The target is an N-acetyltransferase domain-containing protein, possibly just one domain of it: MNKNINIIVGDWARCKADAAAIRHAVFVQEQCVPVELEMDANDEHCIHAVAYNEHGQPLGTGRLLPDGHIGRMAVQADYRSLGVGSMLLHALIDEARVRQYLEVVLSAQLHAQDFYARHGFVAEGPVYMDAGIEHITMRHALTV

The starting design is a helical minibinder of 71 residues: SLEEMSDELDRIFNAFMASEDLAEMLRLSREASALFERILASGDEGLLDRIIDYLIRMRAYYKEVKERAAQ

This is the structural model for those sequences.
């Protein structure tokens, strides 16, 4: 049975509990990132997106910083390959366009590079290590 | 209980911030992760705010310790 996915875009106060739970499940539990490295002071200044299924269960999240950086993209393992990541990314890019940002930028885990490339991001600079995982900077120029 | 979680949070935080042993800090990080799960399950917004604040401060301190160890 197909499930309808709903995206909520809001501030940290609105999204905090669900976004924190998703990040914990994906980054800390699954990817074994130390829990303190997953949290920073930027969340209160970000626009957040959270995906929900028809039962109100949170499936995925992402954030947009005021400088155009997108980060903390996470989708629950059982809901991957269902377009949730694309829907979250589109919601954050749409918000960036509404705010008249000229571009968005992210640090892609190398294994996700093709996903972001399909969404208009272009890799730049060298591959680098962060928390034991290879990354590359990717940038998407926005047209208003 | 919320009181037990609050006391455990303070213990983990104080021990983490007093350590310069990266292996010990990793063990305390794992304890913090388990506590974070309990706080999320409790639905208590005050404890959630506190652990998030502590984790931000732990992250900053961890980077300082790691930077010193790297010469």

The site mixes charged and greasy surfaces. The binder's helix 2 lies against target Ala21, His24 and Gln29. Its helix 3 runs past target Lys16 and covers a stretch where hydrophobic Val35, Leu37 and Met39 sit among acidic Glu36 and Asp40.

Every structure and binding outcome here is computed, and nothing is measured. Each design adds mutations to the template, meaning the best binder so far, which at first is the starting design.

## Design 1

What does p.Phe36Leu/p.Glu37Val/p.Arg59Ile do to affinity for the target?

Result: Predicted affinity falls sharply, and the template stays. In the template, Phe36 rests against target His24 and Met39, Glu37 hydrogen-bonds to target His24 and Gln29, and Arg59 lies along target Glu36 and Leu37. The mutant cannot be placed reliably, so its contacts are unknown.

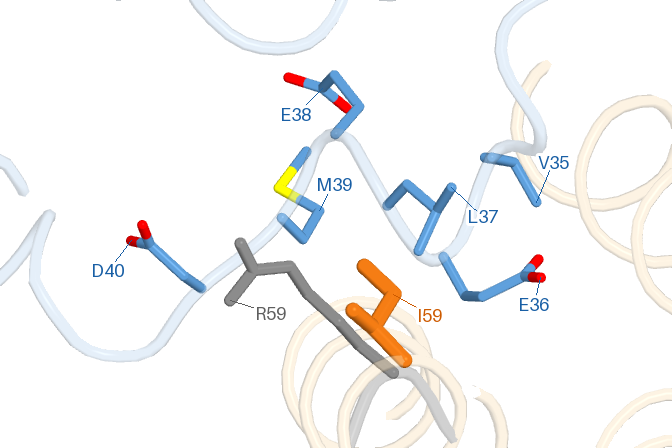
The p.Arg59Ile mutation laid onto the template's pose, with the old side chain gray, the new one orange and target Val35 through Asp40 blue. Only one of the repeated predictions is pictured each time, with dashes for its possible hydrogen bonds; the text follows the consensus of the predictions, so the two can differ.

## Design 2

How does p.Ser29Arg/p.Glu37Ser/p.Met58Arg compare with the template?

Result: It is predicted to underperform badly. Both new arginines form salt bridges with target Glu36, but binder Ser37 bonds only to target His24, letting go of Gln29. Binder Ser33 also loses target His24 and Val35, and binder Ile52 loses target Met39. The added charge pairs apparently cannot make up for the disturbed fit.

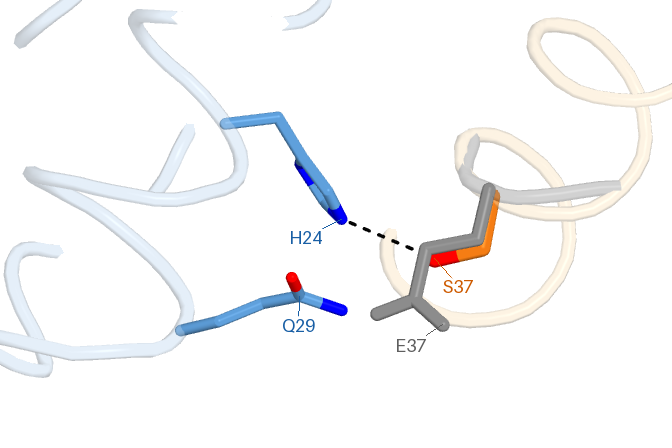
The p.Glu37Ser mutation beside target His24 and Gln29.

## Design 3

What happens to binding with p.Phe16Leu/p.Ser29Ala/p.Leu40Arg?

Result: Modelled binding is impaired. The binder shifts, with its Arg40 pairing with target Asp18 and its Ala29 meeting target His24 and Phe27. Binder positions 16 and 29 leave target Glu36, and binder Phe36 comes away from target His24 and Met39. The new pose seems a poor trade.

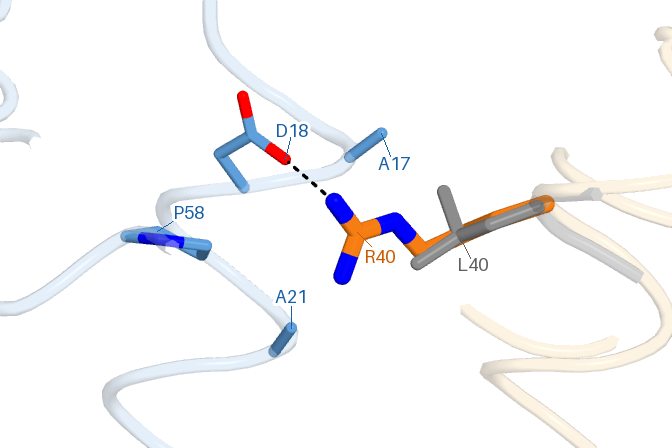
The p.Leu40Arg mutation near target Ala17, Asp18 and Ala21, with the old binder laid onto the new pose.

## Design 4

Does p.Leu40Ser/p.Leu55Gln undermine what the template does well?

Result: Yes, severely in the prediction, which finds no dependable pose. Binder Leu40 normally touches target Ala21, while binder Leu55 covers target Val35, Glu36 and Met39. Polar side chains are costly to bury against such largely greasy surfaces, which may explain the loss.

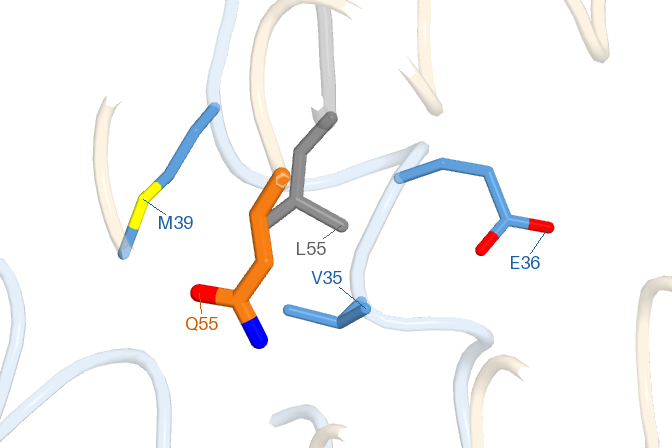
The p.Leu55Gln mutation with target Val35, Glu36 and Met39.

## Design 5

Does p.Ala32Val/p.Ser33Leu/p.Met58Tyr make the binder stick better?

Result: No, predicted binding is much worse, and the placement is uncertain. Binder Ala32 and Met58 only graze the target in the template, but Ser33 hydrogen-bonds to target His24 and sits against target Val35. Leucine cannot make that bond, and the added bulk may crowd the interface.

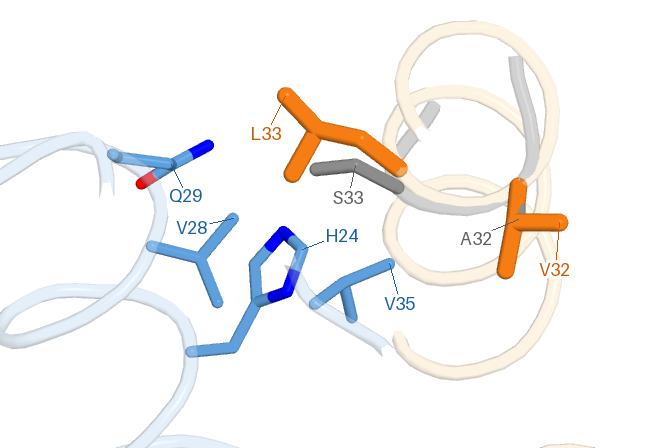
The p.Ser33Leu and p.Ala32Val mutations near target His24, Val28, Gln29 and Val35.

## Design 6

What does p.Ser33Tyr/p.Phe36Tyr/p.Ile52Trp do to affinity?

Result: Computed affinity drops steeply, with no trustworthy pose. All three binder positions already touch the target, at His24, Val35, Met39 or Lys16. Each receives a larger side chain, so a lack of room is a plausible cause.

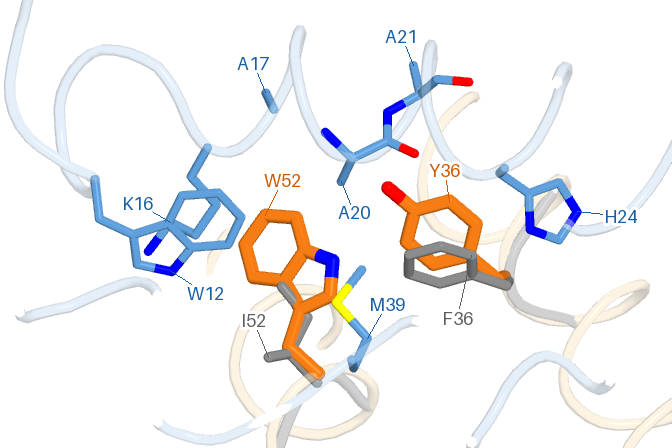
The p.Phe36Tyr and p.Ile52Trp mutations laid onto the template's pose, near target Trp12, Lys16, His24 and Met39.

## Design 7

How does p.Ser29Leu/p.Leu48Phe/p.Asp49Tyr measure up to the template?

Result: It is expected to fall far short, and no convincing complex emerges. The mutations remove the hydroxyl that bonds to target Glu36 and the charge that pairs with target Lys16. They also enlarge binder residue 48 beside target Lys16 and Ala17. Any of these could contribute.

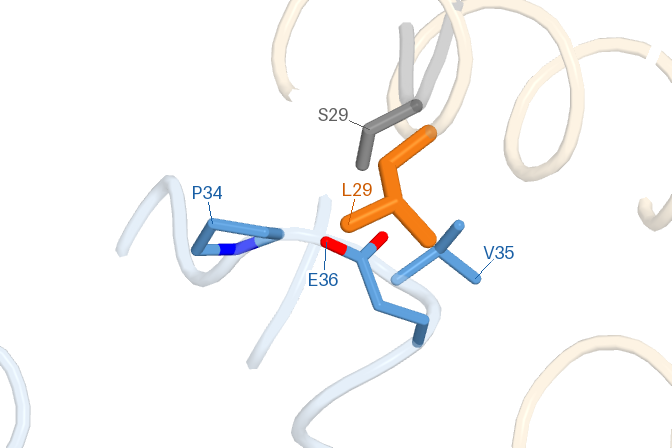
The p.Ser29Leu mutation laid onto the template's pose, beside target Pro34, Val35 and Glu36.

## Design 8

How does binding respond to p.Phe16Tyr/p.Leu55Tyr/p.Ile56Leu?

Result: Predicted binding is greatly impaired. Binder Tyr16 adds a hydrogen bond to target Glu36, and Tyr55 keeps the old leucine's partners. However, binder residue 56 loses target Ala41, and binder Phe36 trades target Met39 for Ala20. These modest changes do not fully explain so large a drop.

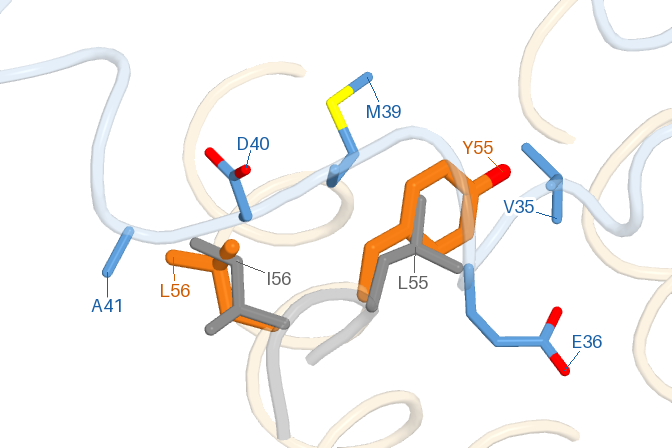
The p.Leu55Tyr and p.Ile56Leu mutations with target Val35, Glu36, Met39, Asp40 and Ala41.

## Design 9

Does p.Ser29Gly/p.Arg59Glu undercut the template's strengths?

Result: Yes, modelled binding is far weaker. Binder Gly29 gives up the hydrogen bond to target Glu36, and glycine generally destabilizes helices. Binder Glu59 removes the like-charge pairing with target Arg72 but creates another with target Asp40, probably swapping one repulsion for another.

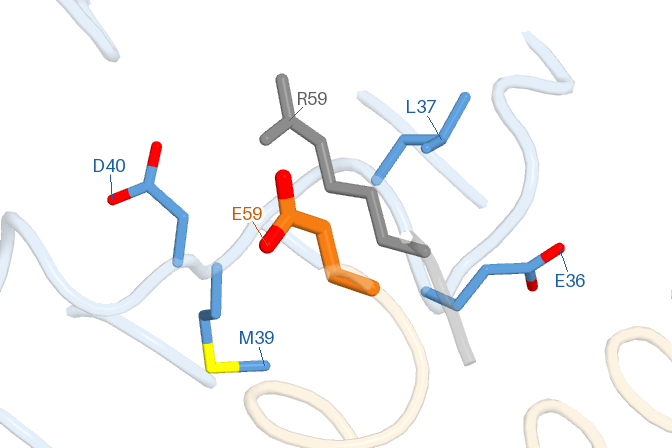
The p.Arg59Glu mutation among target Glu36, Leu37, Met39 and Asp40.

## Design 10

Does p.Phe16Val/p.Arg59Lys give the binder a better grip?

Result: No, the predicted grip is much worse. Binder Lys59 still lies along target Glu36 and Leu37, but binder Val16 lacks the phenylalanine's steady contact with target Glu36. That points toward the missing ring, although neither mutation is tested alone.

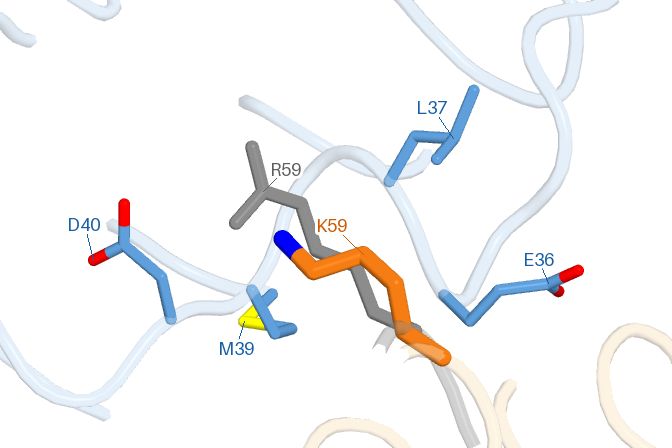
The p.Arg59Lys mutation beside target Glu36, Leu37, Met39 and Asp40.

## Design 11

What does p.Arg50Asp/p.Ile52Met/p.Arg59Lys do to affinity?

Result: It raises predicted affinity, and all three mutations enter the template. The binder's flexible Met52 keeps target Lys16 and reaches Trp12 in place of Met39. Binder Lys59 hydrogen-bonds to the backbone of target Met39, though it remains near target Arg72. Binder residue 50 has no lasting target contact before or after. Since Lys59 also appears in design 10, it is no guarantee of a gain.

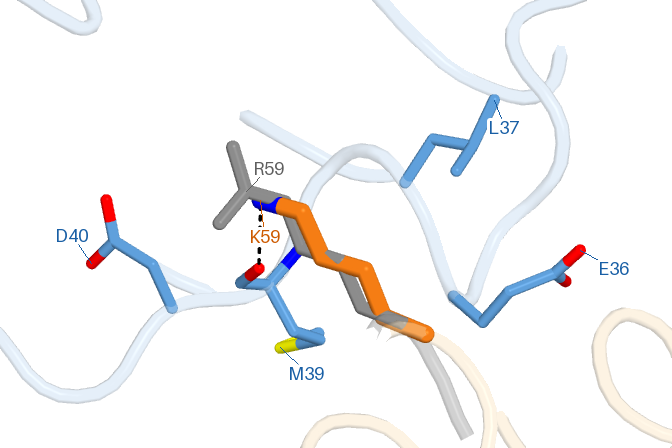
The p.Arg59Lys mutation with target Glu36, Leu37, Met39 and Asp40.

## Design 12

How does p.Ile56Val/p.Met58Lys fare against the new template?

Result: It is predicted to do far worse and cannot be docked with confidence. Binder Ile56 sits against target Met39, Asp40 and Ala41, a space valine may underfill. Binder Lys58 offers a possible partner for target Glu36, but the combination shows no benefit.

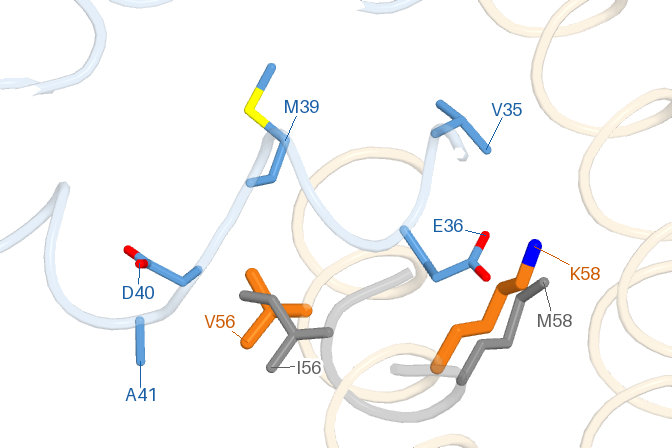
The p.Ile56Val and p.Met58Lys mutations near target Val35, Glu36, Met39, Asp40 and Ala41.

## Design 13

What effect does p.Ser33Asn/p.Met52Gln have on binding?

Result: Computed binding suffers heavily, leaving the pose unresolved. Asparagine may be too large for the serine's place between target His24 and Val35. Glutamine is close to methionine in length but more polar, and probably suits target Trp12 less well.

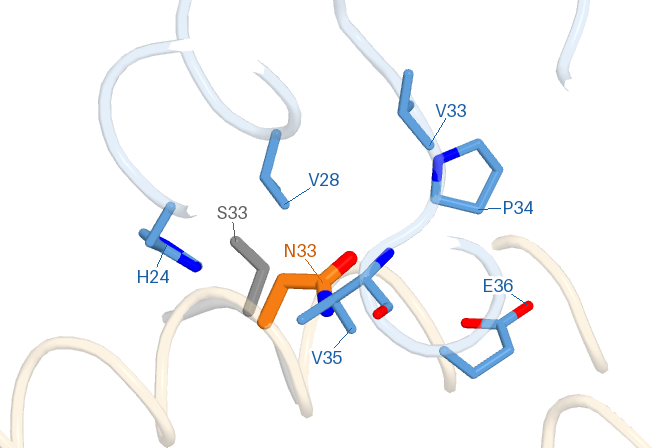
The p.Ser33Asn mutation laid onto the template's pose, near target His24, Val28 and Val35.

## Design 14

Does p.Phe36Leu/p.Leu55Met undermine the template?

Result: Yes, by a wide predicted margin. Binder Met55 keeps the same neighbors, but binder Leu36 holds only target His24 and loses Met39. Binder Lys59 also loses its backbone bond, and binder Tyr62 leaves target Leu37. Shape seems to matter even when both replacements are hydrophobic.

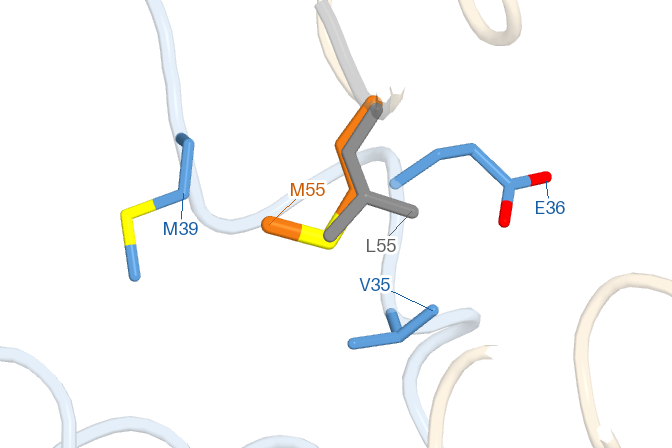
The p.Leu55Met mutation against target Val35, Glu36 and Met39.

## Design 15

Does p.Leu22Phe/p.Glu37Val/p.Met52Leu help the binder stick?

Result: No, predicted binding stays roughly level, and the template is kept. Binder residue 22 has no steady target contact either way. Binder Val37 gives up the hydrogen bonds to target His24 and Gln29, while binder Leu52 touches target Met39 instead of Trp12 and Lys16. The glutamate's bonds look dispensable, unless the other changes compensate.

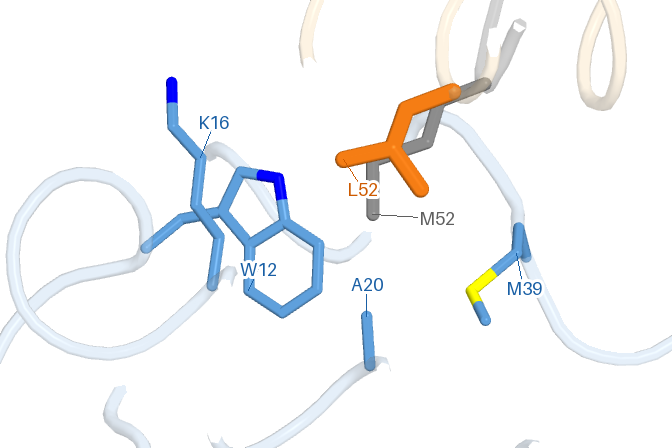
The p.Met52Leu mutation with target Trp12, Lys16, Ala20 and Met39.

## Design 16

Where does p.Leu55Tyr/p.Lys59Gln take affinity?

Result: Far lower in the prediction, with no reliable pose. Tyrosine may be too bulky against target Val35 and Met39, and glutamine removes a positive charge near target Glu36. The two effects cannot be separated here.

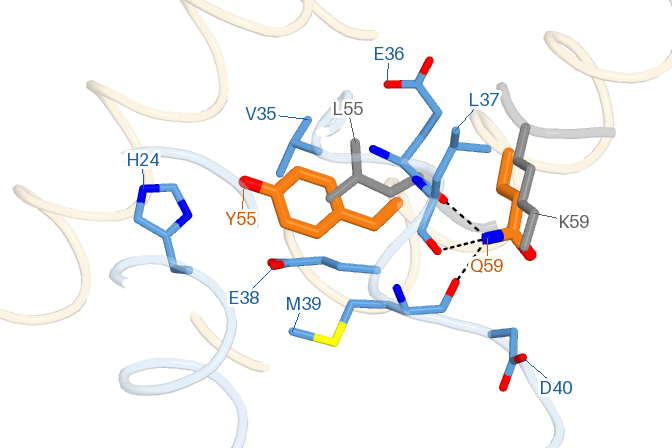
The p.Lys59Gln and p.Leu55Tyr mutations with target His24 and Val35 through Asp40.

## Design 17

How does p.Glu37Val/p.Tyr62Arg compare with the template?

Result: It is predicted to outperform it, and both mutations are kept. Binder Arg62 preserves the contact with target Leu37 and also lies against target Glu36, forming a salt bridge. Binder Val37 again just brushes target His24 and Gln29. Arginine's long, positively tipped chain plausibly suits this greasy and acidic spot, but the gain belongs to the pair.

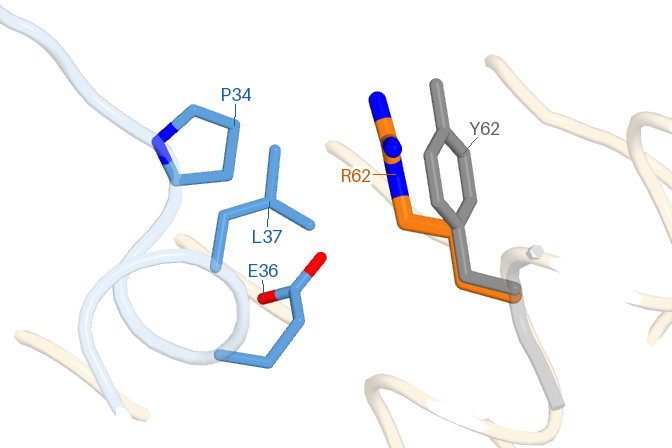
The p.Tyr62Arg mutation beside target Pro34, Glu36 and Leu37.

## What the predictions favor

Design 17 is the best overall, with a confidently modelled interface and far better predicted binding than the start. It carries p.Glu37Val/p.Arg50Asp/p.Ile52Met/p.Arg59Lys/p.Tyr62Arg.

Its sequence is: SLEEMSDELDRIFNAFMASEDLAEMLRLSREASALFVRILASGDEGLLDDIMDYLIRMKAYRKEVKERAAQ

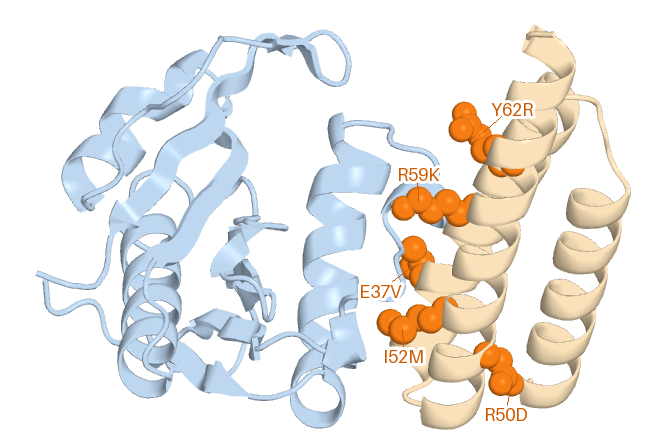
The final complex, with the target pale blue, the binder pale orange and side chains that differ from the start as orange spheres.

Because mutations always come in groups, preferences at single positions are inferences. The predictions favor a closely fitted hydrophobic center, with binder Phe36, Met52, Leu55 and Ile56 all touching target Met39 in the final model. Binder position 52 appears to accept methionine, isoleucine or leucine, whereas every design altering 36, 55 or 56 fares much worse. Binder Phe16, Leu40 and Leu48 supply the surrounding nonpolar contacts.

Around that center, the predictions favor small hydrogen-bonding serines at binder positions 29 and 33, facing target Glu36 and His24, and an acid at 49 for target Lys16. Long, positive side chains at binder positions 59 and 62 suit target Glu36 and Leu37, while binder position 37 can do without its hydrogen bonds.

The changes to avoid are extra bulk at the binder's serines, polar or oversized residues in its hydrophobic center, a smaller side chain at its position 16, and new salt bridges that come at the cost of the existing fit.